# An antibody interface with the NURF301 bromodomain

A tryptophan in a surface loop marks this site on the bromodomain of Drosophila NURF301, a subunit of the nucleosome-remodeling factor. Elsewhere the site offers acidic side chains, prolines and further aromatic rings. The binder is an antibody Fv. All structures and binding changes here are computed, not measured.

Target sequence: KLTSNDVEELKNLIKQMQLHKSAWPFMEPVDPKEAPDYYKVIKEPMDLKRMEIKLESNTYTKLSEFIGDMTKIFDNCRYYNPKESSFYKCAEALESYFVQKIKNF

Starting antibody: VH: QVQLVQSGAEVKKPGASVKVSCKASGYTSTRYLINWMRQAPGQGLEWMGWIESHYGPTTYADKFQGRVTFTLDTSISTAYMELSRLRSDDTAVYYCARQKLYRDYLDYWGQGTLVTVSS VL: DVVMTQSPLSLPVTLGQPASISCRSSQSLLGFNGKNYLHWYLQKPGQSPQLLIYLASNRDSGVPDRFSGSGSGTDFTLKISRVEAEDVGVYYCMQSYSDPYTFGQGTKLEIK

A model of the two together, with the target as the first chain:
């Protein structure tokens, strides 16, 4: 169960994630005109802006829901992009950062 | 109609720097990567790296790390490539090309900028 | 770095006849999602390169049906079913699986 203090801490975490140098691919939803097949291939799209909105609207009731959405961001990127691409590397770097931040929650 | 227009040809001496511009027009209204390639006379294409058009992160091919800098002026939709400490083997046509975000290929190319490095 | 090898490097062709260009990579370009990160470009005389085929087999908008791409993993082929005069130029394959992006040496197609 998320307390109001927990939600505030998660809001701060989202801001920290958005400032990370590897966050740039994940800041907003993927534009379907930029990647025409993206929404055909990725069934559960997620991004940092959507997660911020969900926090602000109290949509998350437990930490596992928040972690699940964050994991979708990274898993979607790794599925859509080749393993040795810059986008994939961003997902790896940002996930490592996230894991460090969330382990003391 | 998307169009990438590059600055004109340059003649430089060894040791100097060159800055090539790449202006996007006719628009995509969204984020993209501007990639830079070069092609020495009679040779194939060589990738130099890219810059992301909105947040500005860069990737440089290892061969050029430390000598090349990509920058943006978003107010005029223009990307720049600056190559320093020029050598005669930097003589080439330099191209910019657009890569849509989350795509892995180069869909529009500039016309090329010949940079000649000679004593 | 991924090495891209094209063959032939020179390809004289009679108008109206088919042409085929091979591209081989030093490692698989097949992603986890089933996509092959291999693309074909044409550089016509005096022009910059233009995209023909992306992700091994997809024609870019406006590219004639006579161009087709195939292959997977490490072996890829570009075919032109009936060569026209406007097809003259240098054809390059490019991989975008791994940084740095790398190009084949080019195949110069000429009308004989």
């Amino acid at each position: 169960k998320l307390t109001s203090n927990d939600v505030e801490e998660l809001k701060n975490l989202i801001k920290q994630m958005q400032l990370h140098k590897s966050a740039w691919p994940f800041m907003e939803p993927v534009d379907p005109k930029e990647a025409p097949d993206y929404y055909k291939v990725i069934k559960e799209p997620m991004d940092l802006k959507r997660m911020e909105i969900k926090l602000e609207s109290n949509t998350y009731t437990k930490l596992s829901e928040f972690i699940g959405d964050m994991t979708k961001i990274f898993d979607n990127c790794r599925y859509y992009n080749p393993k040795e691409s810059s986008f994939y590397k961003c997902a790896e770097a940002l996930e490592s950062y996230f894991v460090q931040k969330i382990k003391n929650f | 109609q998307v169009q990438l227009v590059q600055s004109g040809a340059e003649v430089k001496k060894p040791g100097a720097s060159v800055k090539v511009s790449c202006k996007a027009s006719g628009y995509t209204s969204t984020r993209y990567l501007i990639n830079w390639m070069r092609q020495a006379p009679g040779q194939g294409l060589e990738w130099m790296g890219w810059i992301e058009s909105h947040y500005g992160p860069t990737t440089y091919a290892d061969k050029f790390q430390g000598r090349v800098t990509f920058t943006l002026d978003t107010s005029i939709s223009t990307a720049y490539m600056e190559l320093s400490r020029l050598r005669s083997d930097d003589t080439a046509v330099y191209y910019c090309a657009r890569q849509k975000l989350y795509r892995d290929y180069l869909d529009y190319w500039g016309q090329g900028t010949l940079v000649t490095v000679s004593s | 770095d991924v090495v891209m090898t094209q063959s032939p490097l020179s390809l004289p062709v009679t108008l109206g006849q088919p042409a085929s260009i091979s591209c081989r990579s030093s490692q698989s370009l097949l992603g986890f999602n089933g996509k092959n990160y291999l693309h074909w470009y044409l550089q016509k005389p005096g022009q910059s390169p233009q995209l023909l085929i992306y992700l091994a087999s997809n024609r870019d908008s406006g590219v004639p049906d006579r161009f087709s791409g195939s292959g997977s993993g490490t072996d890829f082929t570009l075919k032109i079913s009936r060569v026209e005069a406007e097809d003259v130029g240098v054809y390059y394959c490019m991989q975008s699986y791994s940084d740095p992006y790398t190009f084949g040496q080019g195949t110069k197609l000429e009308i004989k």

Numbering runs sequentially along each chain, not by an antibody convention. Each design is made from the best so far, the incumbent, and compared with it.

## Around target Trp24 and Glu84

Problem: Gain, loss or no change from heavy-chain Glu52 to Asn with light-chain Ser98 to Ala?

Solution: A large predicted loss. In the incumbent, heavy-chain Glu52 lies against target Trp24, and light-chain Ser98 hydrogen-bonds to target Glu84. Alanine lacks the hydroxyl, but the design cannot be placed reliably, and neither mutation can be blamed alone.

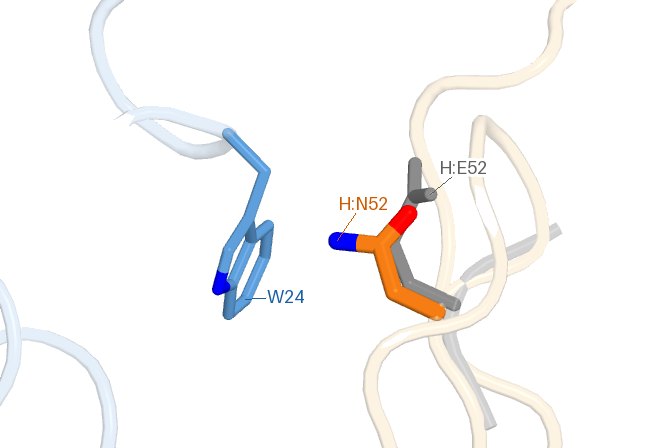
Heavy-chain Glu52 to Asn, overlaid on the incumbent's pose beside target Trp24, with the old side chain gray, the new orange and the target blue. Here and below, any dashes link polar atoms that lie close in one sampled model; the text goes by what most predictions agree on, which may be fewer bonds.

Problem: Assess whether light-chain Asn33 to Gly with light-chain Tyr97 to Phe damages binding.

Solution: It does; predicted binding suffers. The asparagine touches target Tyr79 and hydrogen-bonds to the backbone there and at Tyr80, whereas glycine makes no lasting contact. Phenylalanine keeps the tyrosine's contact with target Pro82 but loses Glu84. Either loss could matter.

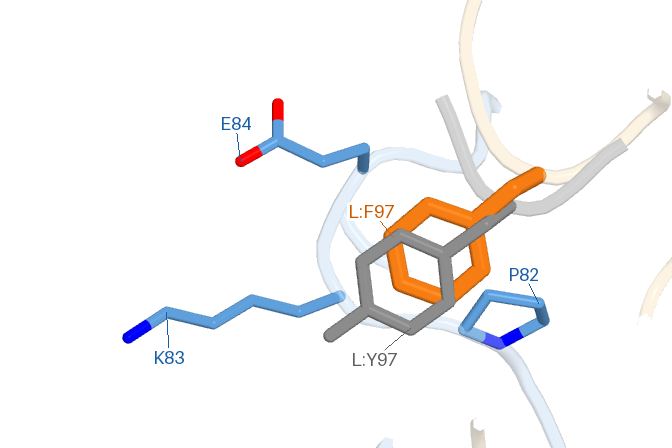
Light-chain Tyr97 to Phe, with target Pro82, Lys83 and Glu84.

Problem: True or false: heavy-chain Trp50 to Thr with light-chain Ser98 to His costs binding.

Solution: True; much predicted binding is lost, and no dependable pose emerges. Threonine is probably too small to span target Trp24 and Ser86 as the tryptophan does, while histidine may crowd the serine's partner, target Glu84.

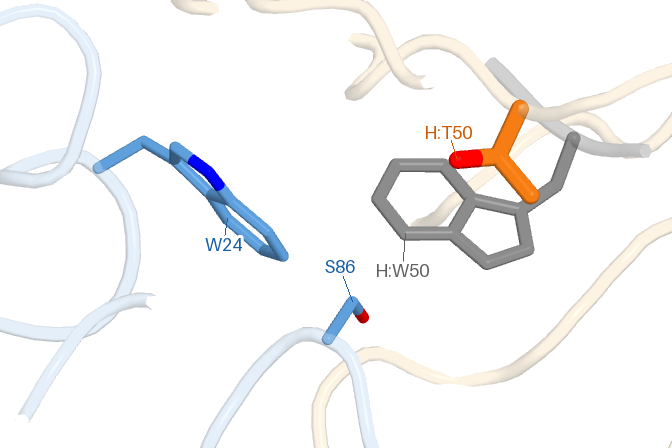
Heavy-chain Trp50 to Thr, with target Trp24 and Ser86.

Problem: Does heavy-chain Pro57 to Leu favor binding or disfavor it?

Solution: The prediction strongly disfavors it. The proline rests against target Trp24, and with leucine the complex becomes uncertain. Proline's compact ring may both fit the indole and hold the second heavy-chain binding loop in shape.

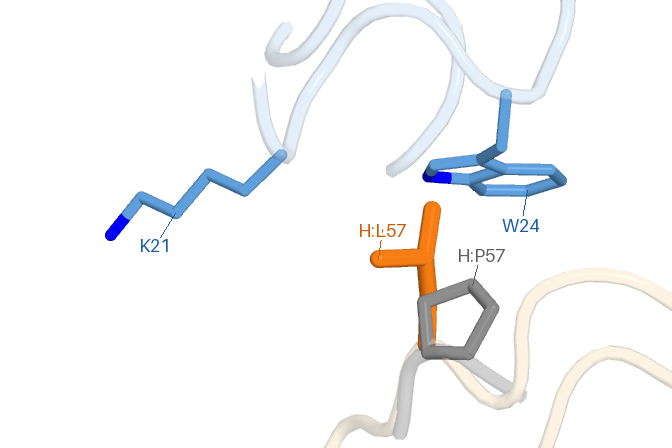
Heavy-chain Pro57 to Leu, overlaid on the incumbent's pose, with target Lys21 and Trp24.

## The first and second light-chain loops

Problem: With light-chain Asn33 to Phe and light-chain Tyr37 to Ile, would the antibody hold on more firmly?

Solution: No, it is expected to hold far less firmly. Both original side chains hydrogen-bond to the backbone of target Tyr80, and the antibody's tyrosine also meets target Pro82. Neither nonpolar replacement can supply such a bond, though where they would sit is unresolved.

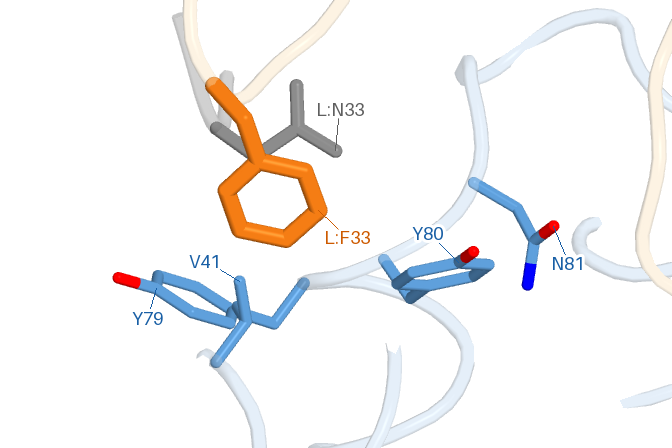
Light-chain Asn33 to Phe, with target Val41, Tyr79, Tyr80 and Asn81.

Problem: Does binding survive light-chain Asp60 to Phe intact?

Solution: Yes, and it is predicted to improve. Neither side chain in this second-loop position touches the target consistently, so contacts do not explain the gain. This design becomes the incumbent.

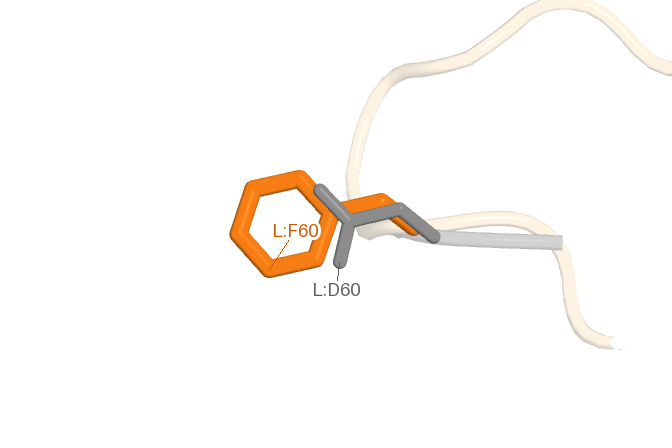
Light-chain Asp60 to Phe, with no target residue near enough to show.

## Around target Ser86 and Phe87

Problem: Gain, loss or no change from heavy-chain Tyr55 to Gln with heavy-chain Leu101 to Tyr?

Solution: A large computed loss, with no trustworthy pose. The original tyrosine touches target Trp24 and Met27 and hydrogen-bonds to Glu28. The leucine, in the third heavy-chain loop, meets target Trp24 and Phe87, where a bulkier ring might not fit. The two effects cannot be separated here.

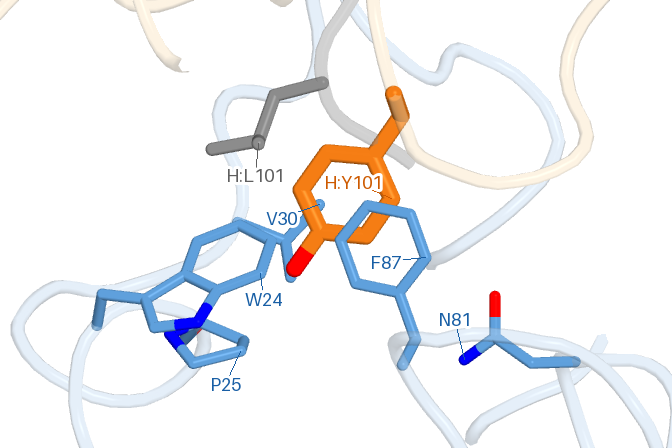
Heavy-chain Leu101 to Tyr, overlaid on the incumbent's pose, with target Trp24, Pro25, Val30, Asn81 and Phe87.

Problem: Assess whether heavy-chain Tyr102 to Asp with light-chain Gln27 to Gly damages binding.

Solution: It does; modelled binding weakens. The tyrosine hydrogen-bonds to the backbone of target Pro25 and nestles against Pro25, Val30 and Phe87. Aspartate keeps only Phe87, adding a bond to its backbone, and its charge probably suits this nonpolar patch poorly. Glycine forfeits the glutamine's hydrogen bond to target Glu84. The pose also shifts, taking heavy-chain Leu101 off target Trp24.

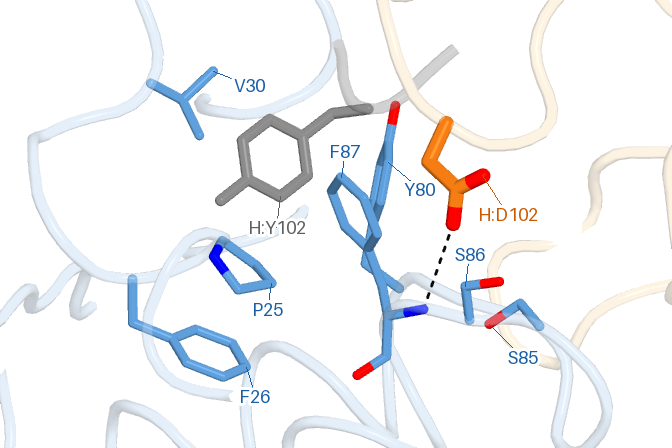
Heavy-chain Tyr102 to Asp, with target residues including Pro25, Val30 and Phe87.

Problem: True or false: light-chain Asp99 to Asn costs binding.

Solution: True; predicted binding falls sharply. The aspartate hydrogen-bonds to target Ser86, while the asparagine design finds no convincing placement. Their sizes are similar, which suggests that the charged carboxylate matters.

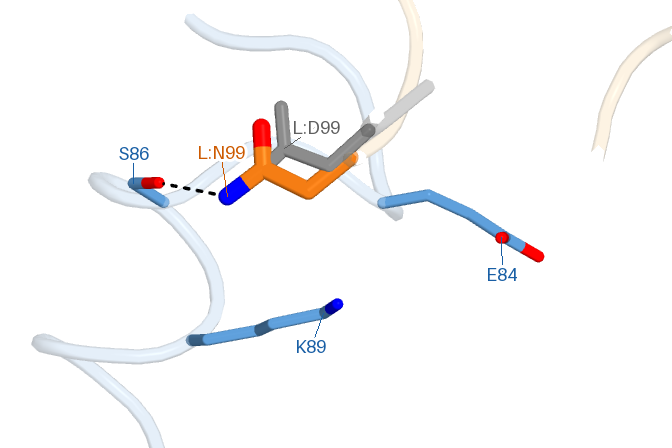
Light-chain Asp99 to Asn, with target Glu84, Ser86 and Lys89.

## The target stretch from Trp24 to Asp37

Problem: Does light-chain Lys35 to Arg favor binding or disfavor it?

Solution: Neither, the prediction suggests. Arginine keeps the salt bridge to target Asp37 but drops a hydrogen bond to Tyr80, and heavy-chain Arg103 leaves target Pro36. Retaining the positive charge may be enough. The incumbent stays.

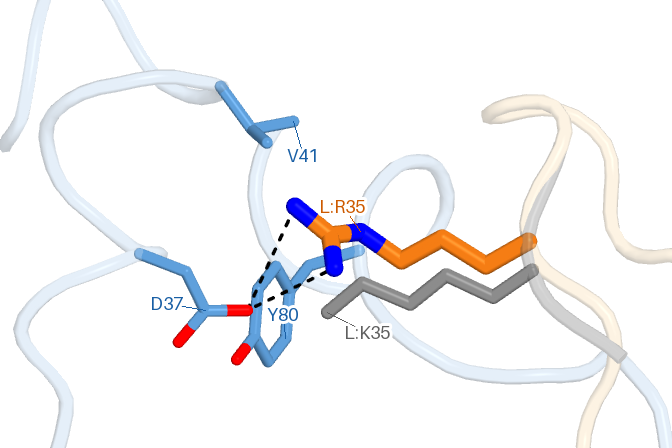
Light-chain Lys35 to Arg, with target Asp37, Val41 and Tyr80.

Problem: With heavy-chain Glu52 to Ile and heavy-chain Tyr55 to Asn, would the antibody hold on more firmly?

Solution: No, far less firmly in the prediction. Both original residues border target Trp24, and the tyrosine also reaches Met27 and Glu28. Branched isoleucine and short asparagine may together spoil the fit around the indole, but no reliable pose confirms this.

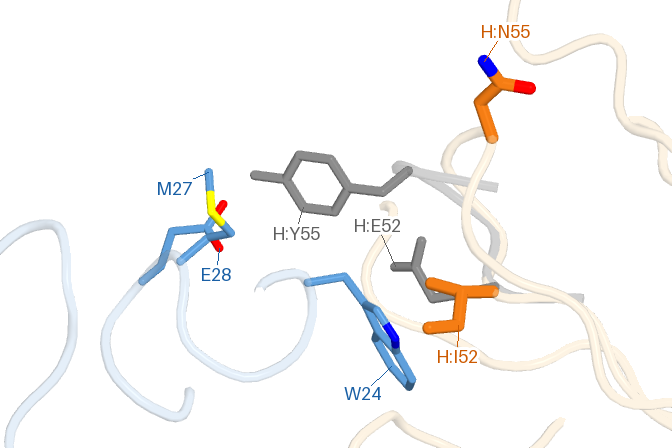
Heavy-chain Glu52 to Ile and Tyr55 to Asn, overlaid on the incumbent's pose, with target Trp24, Met27 and Glu28.

Problem: Does binding survive heavy-chain Arg31 to Ile intact?

Solution: No, predicted binding weakens greatly. This first-loop arginine hydrogen-bonds to the backbone of target Trp24 and forms a salt bridge with Glu28. Isoleucine merely leans on Trp24, apparently a poor substitute for those polar links. Other contacts go too, including the bond from heavy-chain Tyr102 to target Pro25.

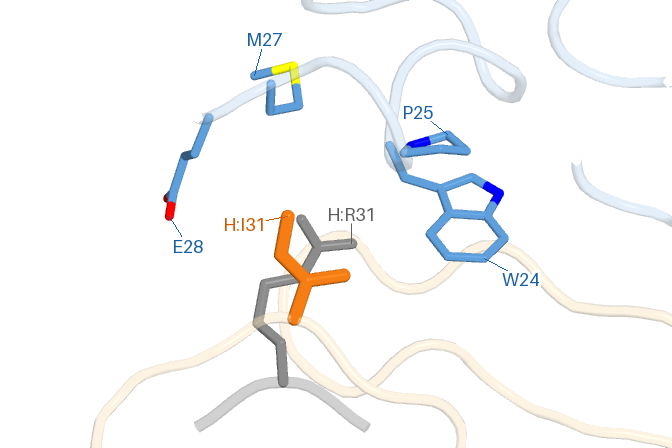
Heavy-chain Arg31 to Ile, with target Trp24, Pro25, Met27 and Glu28.

Problem: Gain, loss or no change from heavy-chain Ser29 to Phe with heavy-chain Glu52 to Asn?

Solution: A large predicted loss. The serine touches target Glu34 and the glutamate touches target Trp24, but their replacements cannot be located with confidence. Replacing heavy-chain Glu52 again accompanies a steep decline, though always alongside another mutation.

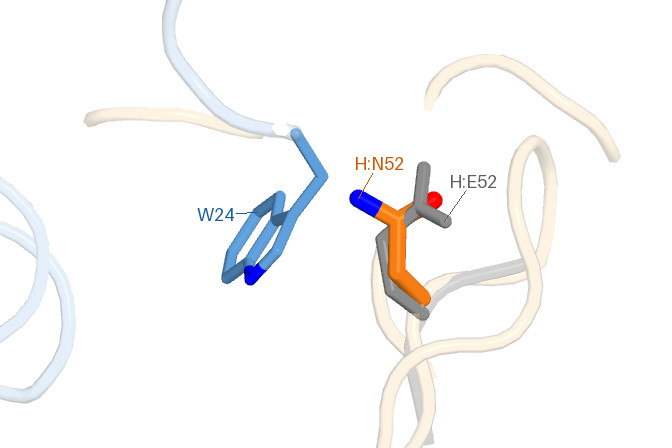
Heavy-chain Glu52 to Asn, with target Trp24.

## Target Glu28 to Glu34 and Tyr79 to Phe87

Problem: Assess whether light-chain Ser98 to Arg damages binding.

Solution: It does; computed binding suffers badly. Serine fits against target Glu84 and hydrogen-bonds to it. Arginine offers a complementary charge yet yields no settled pose, suggesting that there is too little room for it.

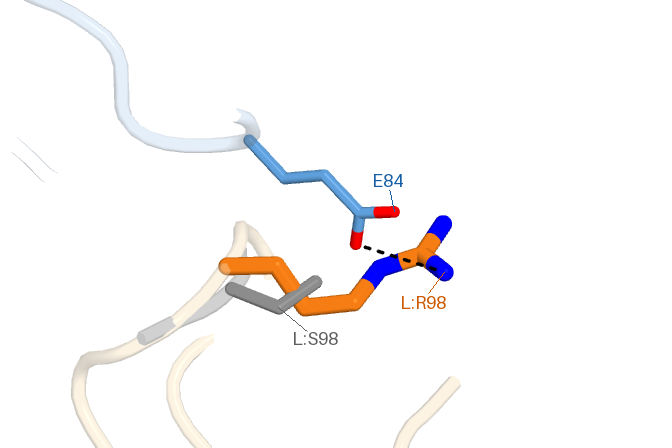
Light-chain Ser98 to Arg, with target Glu84.

Problem: True or false: heavy-chain His54 to Lys with light-chain Asn33 to Thr costs binding.

Solution: False; predicted binding rises greatly. Histidine has no stable target contact, whereas lysine forms a salt bridge with target Glu28. Threonine stays against target Tyr79 without the asparagine's backbone hydrogen bonds, so those seem dispensable here. The new charge pair may help, but neither mutation is tested alone. Both enter the incumbent.

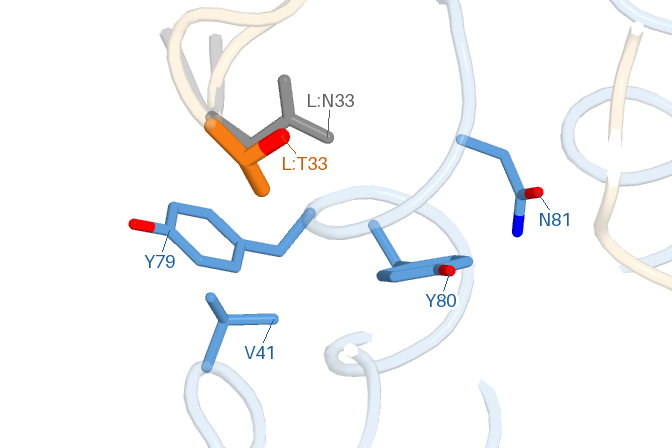
Light-chain Asn33 to Thr, with target Val41, Tyr79, Tyr80 and Asn81.

Problem: Does heavy-chain Lys100 to Leu with heavy-chain Asp104 to Tyr favor binding or disfavor it?

Solution: The prediction favors it. Lysine rests on target Glu34, while leucine only grazes Lys33 and Glu34. Aspartate has no persistent partner, but tyrosine hydrogen-bonds to target Asn81 and Ser85 and lies against Pro82, Ser85 and Phe87. A ring bearing a hydroxyl plausibly suits this mixed surface, although neighboring contacts also rearrange and the credit belongs to the pair. Both are carried forward.

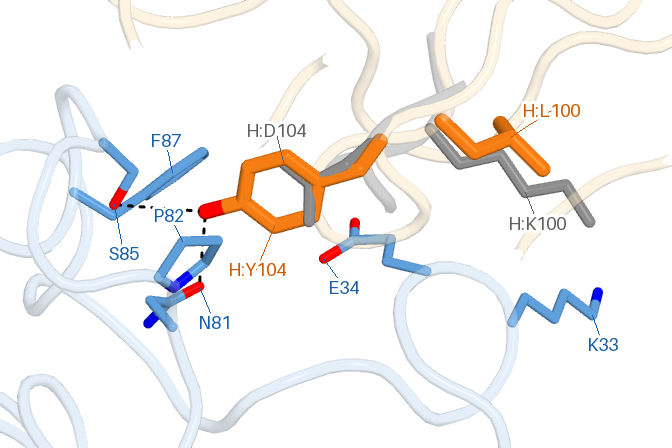
Heavy-chain Lys100 to Leu and Asp104 to Tyr, with target Lys33, Glu34, Asn81, Pro82, Ser85 and Phe87.

Problem: With heavy-chain Tyr55 to Asp, would the antibody hold on more firmly?

Solution: No, it is expected to hold about as firmly as before. Aspartate gives up the tyrosine's contacts with target Trp24, Met27 and Glu28, and heavy-chain Arg31 and Lys54 lose their salt bridges to that glutamate. Perhaps in compensation, heavy-chain Arg31 pairs with target Glu34, and heavy-chain Thr59 hydrogen-bonds to target Ser86. The incumbent stays.

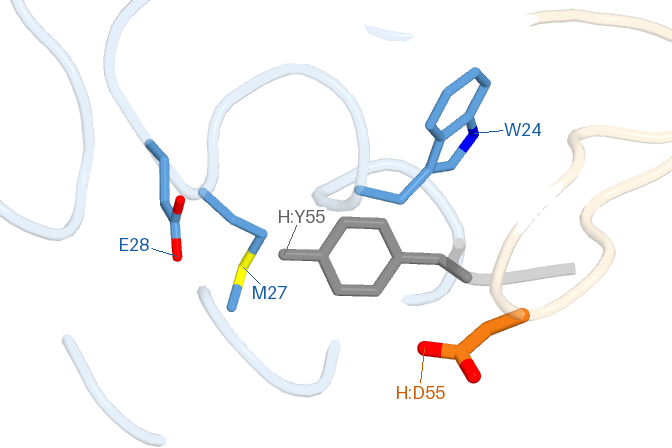
Heavy-chain Tyr55 to Asp, with target Trp24, Met27 and Glu28.

## The whole interface

The best design carries heavy-chain His54 to Lys, Lys100 to Leu and Asp104 to Tyr, with light-chain Asn33 to Thr and Asp60 to Phe. It is predicted to bind far better than the start, through a confidently modelled interface.

Its sequence: VH: QVQLVQSGAEVKKPGASVKVSCKASGYTSTRYLINWMRQAPGQGLEWMGWIESKYGPTTYADKFQGRVTFTLDTSISTAYMELSRLRSDDTAVYYCARQLLYRYYLDYWGQGTLVTVSS VL: DVVMTQSPLSLPVTLGQPASISCRSSQSLLGFTGKNYLHWYLQKPGQSPQLLIYLASNRFSGVPDRFSGSGSGTDFTLKISRVEAEDVGVYYCMQSYSDPYTFGQGTKLEIK

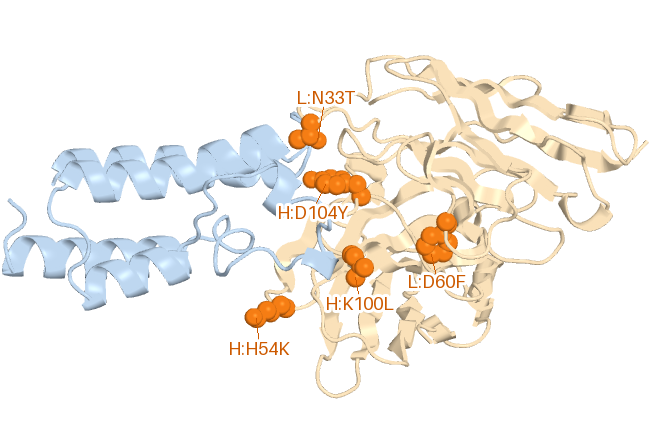
The whole complex, with the target pale blue, the antibody pale orange and side chains that differ from the start as orange spheres.

Around target Trp24, the predictions favor arginine at heavy-chain 31 and proline at heavy-chain 57. Paired mutations suggest keeping heavy-chain Trp50 and Glu52 too, whereas heavy-chain Tyr55 is replaceable, at least by aspartate in the best design. Near target Glu84 and Ser86, they favor small, polar light-chain Ser98 and acidic light-chain Asp99. Either lysine or arginine serves at light-chain 35, facing target Asp37.

On paired evidence, the predictions also favor heavy-chain Leu101, Tyr102 and Tyr104 around target Phe87, heavy-chain Lys54 near target Glu28, and light-chain Thr33 against target Tyr79. Light-chain Phe60 helps for reasons the contacts do not reveal. The changes to avoid are those that strip the charge from heavy-chain Arg31 or light-chain Asp99, put bulk at light-chain 98, or give up the proline beside target Trp24.